User: What chemical problem does this site on the MmcQ-like protein from Bacteroidota pose for a nanobody?

Advisor: The surface is mostly helical and mixes acidic side chains with tyrosines, threonines and leucines. A binder must cover the nonpolar patches without burying charges that lack partners. All structures and outcomes here are computed, with each edit's effect inferred from a predicted complex rather than measured.

User: Here are the sequences, numbered sequentially instead of by an antibody scheme.

Target: MDIESLCDYAGSFKYVEQDFPFGEEVLVFKVGGKIFLLVSLDSYDGFNVKCDPEYALTLRETYSGIQPGYHMNKKHWNTINIHADVTIPLMQELIRHSYELVFQSLTKKVKEALASAG

Starting nanobody: QVQLQESGGGLVQAGGSLRLSCAASRSNFRIPQVNWYRQPPGMQRELVATIFWAGGDYYADSVKGRFTISRDRARNTVYLQMNSLKPEDTGVYYCNAQALDRSRGRPSTYWGQGTQVTVSS

The predicted pose of the binder on its target:
């Protein structure tokens, strides 16, 4: 999955914003001010996504290309290697899953503010 | 350790419908995805549809809009609803899953025995 396809897919969800809170080398996708996807641009070898903790463990056991999040909360975040055993449909599903988890974690007030602005 | 059993195949006229079932003998919570494949007569197996643990799905282009994959978590069963069937859909349908084989300490692929689907013109 090339970087353009990843960005197109991640940006296709509602209310998504891009940001560079850690410098120009790390692209971040947010919803309601919370991060759901991080991508290193200086060496695009993978991406980081939030995941249900039980699903995260199962994925790591099954795919060598899925590892605990680097520099992230390892219980809730996975690093996905785009060059290993993870198919494009699974990469897309993991991005979608991360978006849903983060969106569901938003307060009612934030969700209402997003719906009003858009 | 994971045993998969397909059912629901049969003979149907073109335009008809069938629902296939894939029952798992173990918890589906430890299986990141379940796939349906089919093997047409004299051809290689091909991926038809996938359902992911978190609820997303994927379909091959040849079946989009006609087939629907779903899951009943309480019954540990994955379904493939096949509508508007064509003679080209004829084949043996297999479900599979990849999961950690704890006795070997590595992932293994688990296949069911298959169920025959025959679509007559």
């Amino acid at each position: 999955m090339d970087i353009e396809s990843l960005c197109d897919y991640a940006g296709s969800f509602k209310y998504v914003e891009q940001d560079f809170p850690f410098g120009e080398e790390v692209l971040v996708f947010k919803v309601g001010g919370k991060i759901f996807l991080l991508v290193s641009l200086d060496s695009y070898d993978g991406f980081n996504v939030k995941c249900d903790p039980e699903y995260a463990l199962t994925l790591r056991e099954t795919y060598s290309g899925i590892q605990p999040g680097y520099h992230m909360n390892k219980k809730h975040w996975n690093t996905i290697n785009i060059h290993a055993d993870v198919t494009i449909p699974l990469m897309q599903e993991l991005i979608r899953h991360s978006y849903e988890l983060v969106f569901q974690s938003l307060t009612k007030k934030v969700k209402e503010a997003l719906a009003s602005a858009g | 350790q994971v045993q998969l059993q397909e059912s629901g195949g049969g003979l149907v006229q073109a335009g008809g419908s069938l629902r296939l079932s894939c029952a798992a003998s173990r918890s589906n919570f430890r299986i990141p995805q379940v796939n349906w494949y089919r093997q047409p007569p004299g051809m290689q197996r091909e991926l038809v549809a996938t359902i992911f643990w978190a609820g997303g799905d994927y379909y091959a282009d040849s079946v989009k809009g006609r087939f629907t994959i779903s899951r009943d978590r309480a019954r540990n069963t994955v379904y493939l609803q096949m509508n508007s069937l064509k003679p080209e859909d004829t084949g043996v349908y297999y479900c599979n899953a990849q999961a950690l084989d704890r006795s070997r300490g590595r992932p293994s692929t688990y296949w069911g025995q298959g169920t025959q689907v025959t679509v007559s013109s």

The first candidate has P to V at position 32, Q to E at position 33 and S to G at position 108. In CDR1, P32 rests on target T58, T62 and Y63, and Q33 hydrogen-bonds to target Y63. S108 has no steady contact. What happens to affinity?

Advisor: Predicted affinity rises, making this the working design. V32 keeps target T62 and Y63, E33 keeps the hydrogen bond, and G108 stays clear. Binder R30 gains a hydrogen bond to target T58, while binder A54 loses one to target R96. Carboxylate may accept tyrosine's hydrogen bond better, but no edit is isolated.

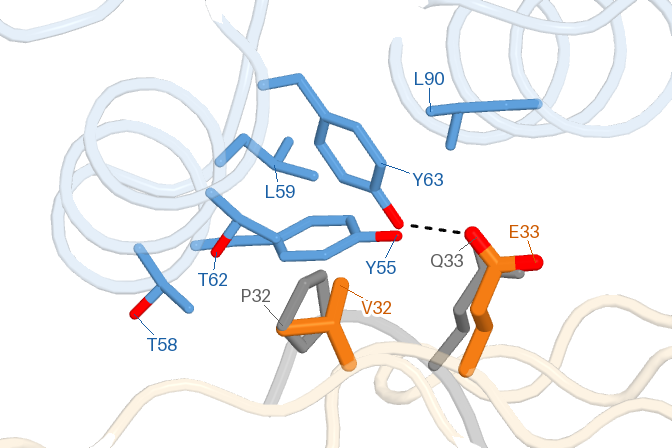
P to V at position 32 and Q to E at position 33 near target T58, T62 and Y63, with old side chains gray, new ones orange and target residues blue. The close-ups each come from a single predicted structure, whose polar contacts are dashed; a bond that most other predictions lack is treated as absent in the text.

User: How would you rate L to Y at position 100? This CDR3 leucine touches target T58 and E61.

Advisor: Harmful, the prediction says. Y100 retains only target E61, suggesting that a flat ring fits here less well than leucine.

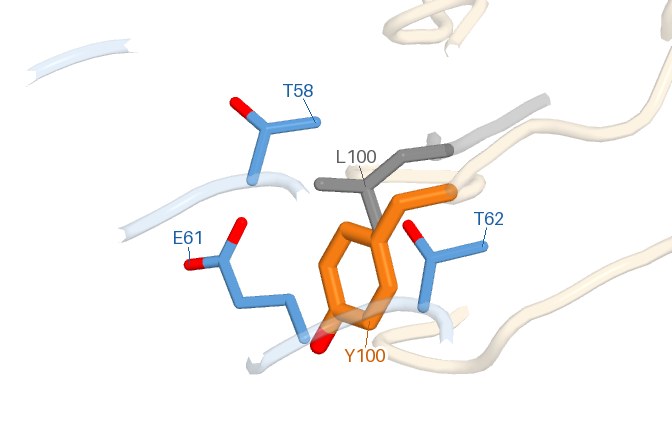
L to Y at position 100, beside target T58, E61 and T62.

User: Take E to F at position 33, A to H at position 54 and G to L at position 56. E33 bonds to target Y63; in CDR2, A54 touches target Y55 and G56 grazes target E93 and R96. An upgrade?

Advisor: No, a large predicted downgrade, with no reliable pose. Phenylalanine cannot make E33's hydrogen bond, and the added bulk may crowd CDR2.

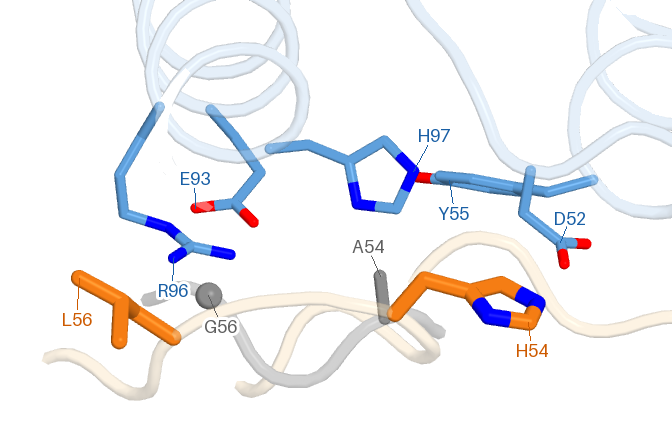
A to H at position 54 and G to L at position 56, near target Y55, E93 and R96.

User: Is F to V at position 52, L to V at position 100 and P to E at position 107 a better binder? F52 covers target P89, L90 and E93, L100 meets target T58 and E61, and P107 sits on target T62.

Advisor: No, it is predicted to be far poorer, and its placement is uncertain. Two nonpolar side chains shrink while a charge arrives near target E61; any could be responsible.

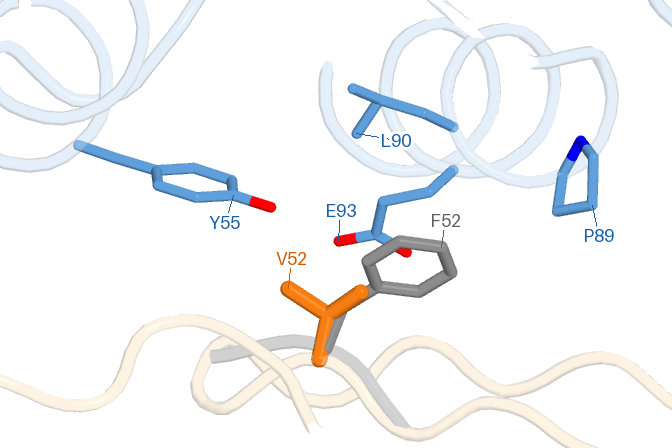
F to V at position 52, overlaid on the earlier pose, near target P89, L90 and E93.

User: Would A to K at position 54, G to N at position 56 and Y to V at position 58 hurt? A54 touches target Y55, G56 skims target E93 and R96, and Y58 lies on target P89.

Advisor: Yes, badly, as modelled. K54 forms a salt bridge with target D52 and N56 hydrogen-bonds to target E93, but V58 loses target P89. Exposed polar contacts compete with water and may not repay the lost ring.

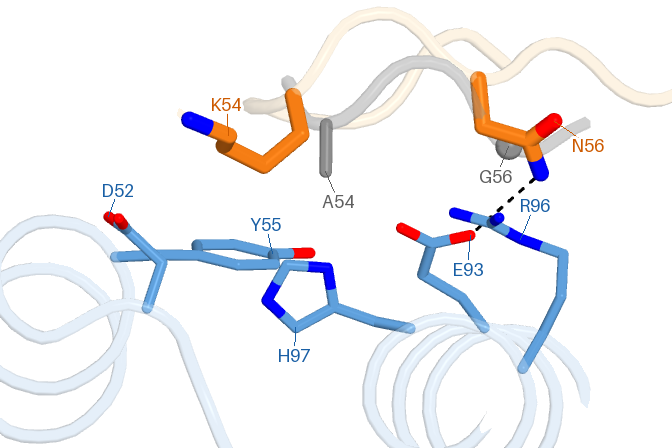
A to K at position 54 and G to N at position 56, near target D52, Y55 and E93.

User: Does binding improve with R to L at position 30, V to E at position 32 and L to T at position 100? R30 bonds to target T58, V32 touches target T62 and Y63, and L100 meets target T58 and E61.

Advisor: No, predicted binding declines sharply, and no dependable pose emerges. Losing arginine's hydrogen bond and adding an acid beside an acidic helix are both plausible costs.

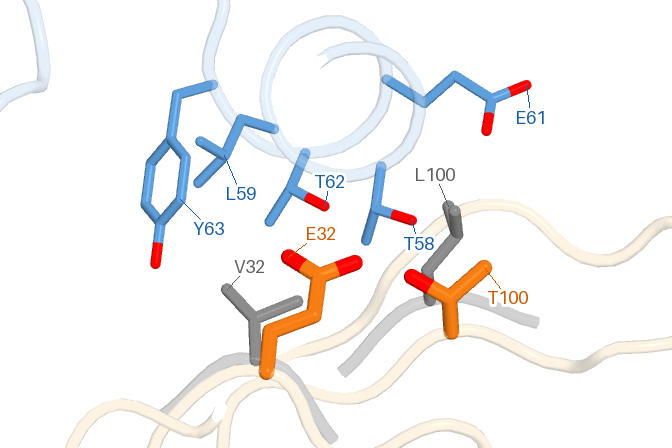
V to E at position 32 and L to T at position 100, overlaid on the earlier pose, near target T58, E61 and T62.

User: What does P to I at position 107 do to affinity? The proline rests against target T62.

Advisor: It lowers predicted affinity greatly, leaving the pose unresolved. Both residues are nonpolar, so proline's compact shape or its restraint on the CDR3 backbone probably matters.

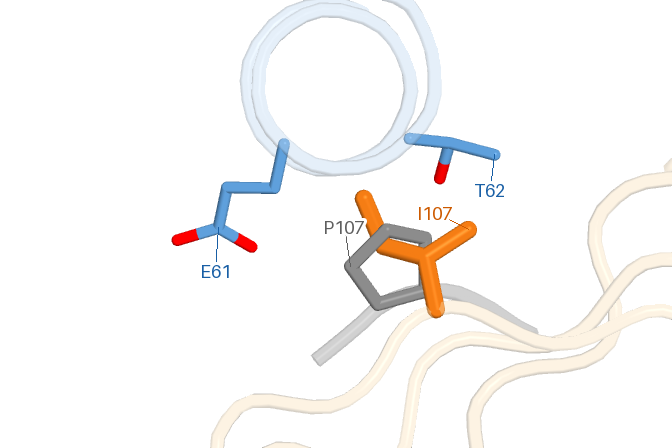
P to I at position 107, beside target E61 and T62.

User: Rate F to H at position 52, W to M at position 53 and G to W at position 56. F52 covers target P89, L90 and E93, W53 touches target E54 and Y55, and G56 brushes target E93 and R96.

Advisor: Harmful, in the prediction. The binder shifts: W56 takes over F52's patch, H52 hydrogen-bonds to target Y63, M53 loses contact, and R30 leaves target T58. Covering the patch from another position apparently sacrifices contacts elsewhere.

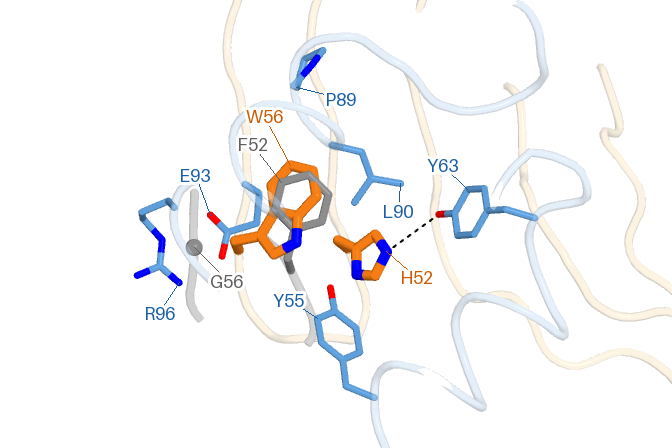
F to H at position 52 and G to W at position 56, near target Y63, P89, L90 and E93.

User: Consider Y to W at position 58, Q to I at position 98 and G to R at position 105. Y58 lies on target P89, Q98 grazes target Y63, and G105 has no steady partner. An upgrade?

Advisor: Yes, a predicted upgrade, and the new working design. W58 stays on target P89, I98 brushes target T62 and Y63, and R105 just reaches target E61, though V32 loses target Y63. A broader ring and a complementary charge could each help.

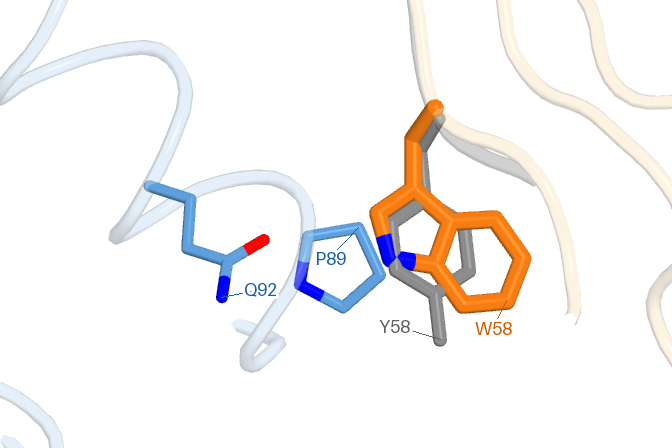
Y to W at position 58, beside target P89 and Q92.

User: Is V to D at position 32, W to Y at position 58 and L to V at position 100 the better binder? V32 touches target T62, W58 target P89, and L100 target T58 and E61.

Advisor: No, it is expected to be much poorer. D32 trades target T62 for Y55, V100 loses target E61, and Y58 keeps target P89. Placing an acid where valine sat may be costly, though the edits cannot be separated.

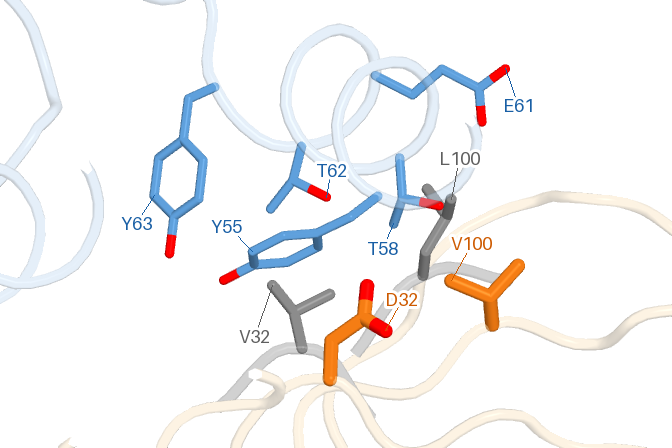
V to D at position 32 and L to V at position 100, near target Y55, T58, E61 and T62.

User: Would F to W at position 52, L to N at position 100 and P to F at position 107 hurt? The originals contact target P89, L90 and E93; T58 and E61; and T62, respectively.

Advisor: Yes, severely in the model, which finds no convincing arrangement. Replacing P107 is damaging on its own with isoleucine, so this says little about tryptophan at 52.

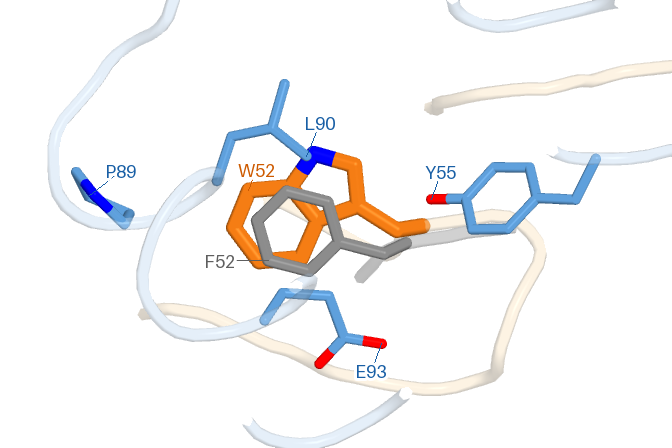
F to W at position 52, near target P89, L90 and E93.

User: Does A to L at position 54 improve binding? The alanine now touches target Y55 and H97.

Advisor: Yes, predicted binding improves, and this becomes the working design. L54 lies against target D52 and Y55, and W58 gains a hydrogen bond to target Q92. G56 loses its backbone bond to target E93, and L100 leaves target T58. Leucine probably fills space beside the tyrosine that alanine leaves open.

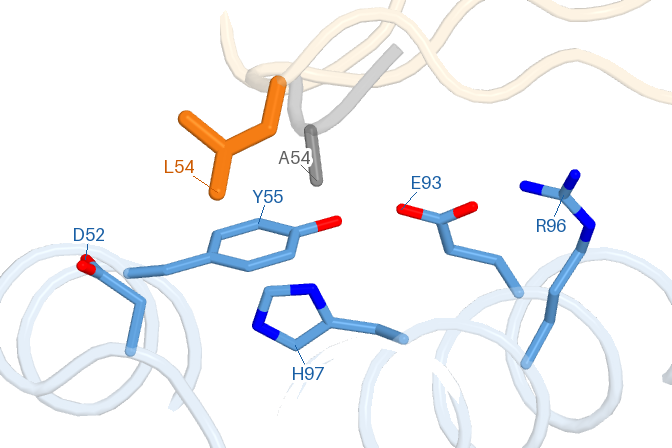
A to L at position 54, near target D52, Y55 and H97.

User: What do V to M at position 32, W to H at position 58 and R to Y at position 105 do to affinity? V32 touches target T58 and T62, W58 meets target P89 and Q92, and R105 now forms a salt bridge with target E61.

Advisor: They lower it steeply, as computed. M32 adds target Y55 and L59, but H58 loses the bond to target Q92 and Y105 has no steady contact. The extra packing apparently cannot offset those losses.

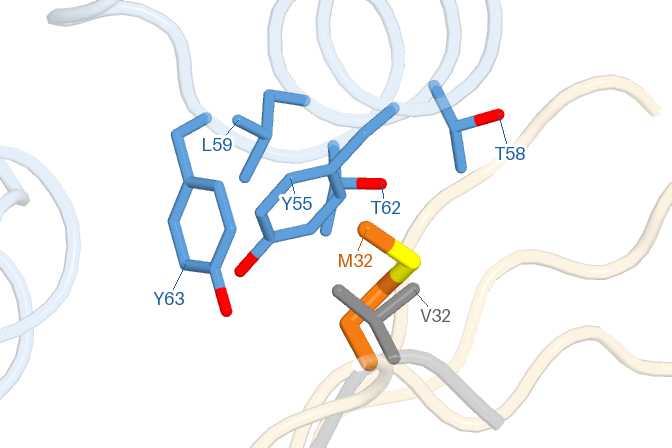
V to M at position 32, near target Y55, T58, L59 and T62.

User: Rate F to L at position 52, G to N at position 56 and I to V at position 98. F52 covers target P89, L90 and E93, G56 skims target E93, and I98 grazes target T62 and Y63.

Advisor: Very harmful, by prediction. L52 loses target P89, N56 leans on target E93, and V98 changes little. W58's bond to target Q92 also disappears. Leucine may be too small to span this patch, though asparagine could share the blame.

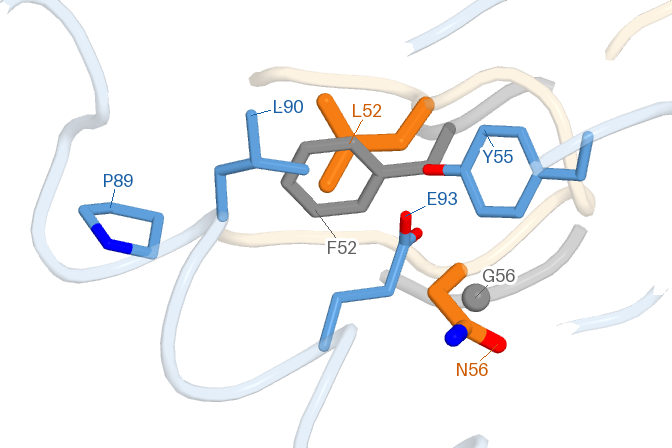
F to L at position 52 and G to N at position 56, near target P89, L90 and E93.

User: Are L to T at position 100, R to N at position 105 and P to T at position 107 an upgrade? L100 touches target E61, R105 pairs with its charge, and P107 sits on target T62.

Advisor: No, a major predicted downgrade. T107 hydrogen-bonds to target E61, but T100 only grazes target T58 and N105 loses contact. That bond seems a poor exchange for the salt bridge, packing and proline's rigidity.

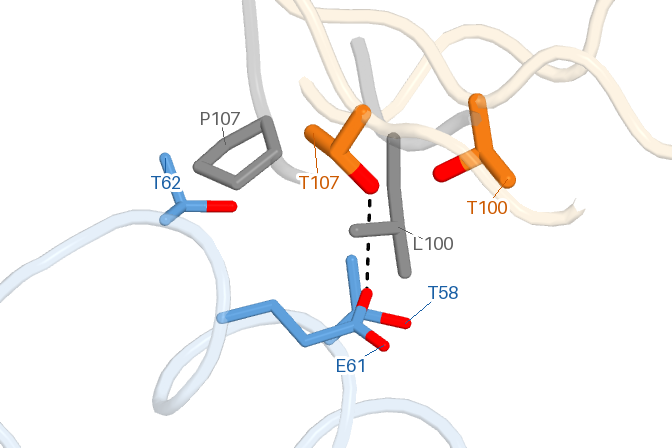
P to T at position 107 and L to T at position 100 near target T58, E61 and T62, with the old binder overlaid on the new pose.

User: Is R to N at position 30, F to N at position 52 and G to R at position 56 a better binder? R30 pairs with target E54 and bonds to target T58, F52 covers target P89, L90 and E93, and G56 brushes target E93.

Advisor: No, it is predicted to be far poorer, without a trustworthy pose. Removing a salt bridge and an aromatic contact together plausibly explains it.

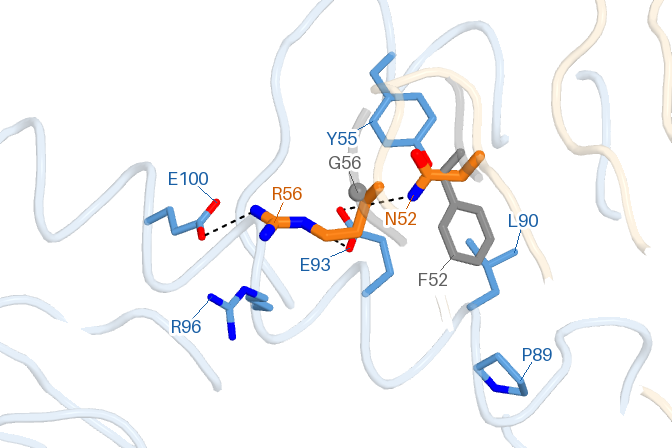
F to N at position 52 and G to R at position 56, near target P89, L90, E93 and R96.

User: Which design comes out best, and what does this target want?

Advisor: The best carries V32, E33, L54, W58, I98, R105 and G108. It is predicted to bind far better than the start, with a confidently modelled interface.

Final nanobody: QVQLQESGGGLVQAGGSLRLSCAASRSNFRIVEVNWYRQPPGMQRELVATIFWLGGDWYADSVKGRFTISRDRARNTVYLQMNSLKPEDTGVYYCNAIALDRSRRRPGTYWGQGTQVTVSS

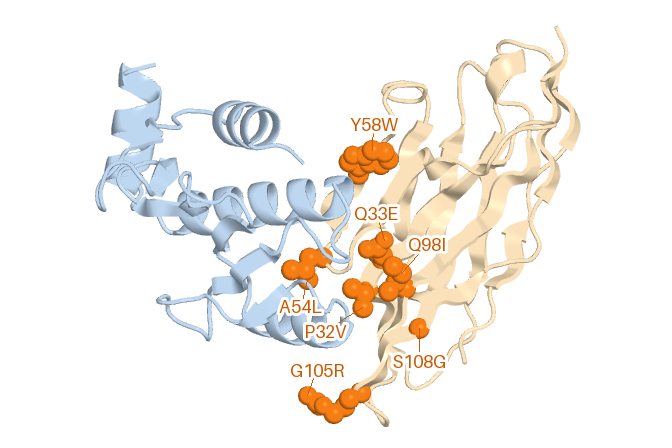
The final complex, target pale blue and binder pale orange, with side chains that differ from the start as orange spheres.

The predictions favor nonpolar packing supported by polar partners. Single edits give the clearest evidence: leucine over alanine at 54 against target D52 and Y55, leucine over tyrosine at 100 against target E61, and proline over isoleucine at 107 against target T62.

Grouped edits suggest, less firmly, keeping binder F52 on target P89, L90 and E93, W53 on target Y55, W58 on target P89 and Q92, and V32 on target T58 and T62. Binder R30 and R105 complement target E54 and E61, while E33 accepts a hydrogen bond from target Y63. The predictions argue against acids at 32, smaller side chains at 52, and replacing G56 or P107, even when the replacement adds a contact.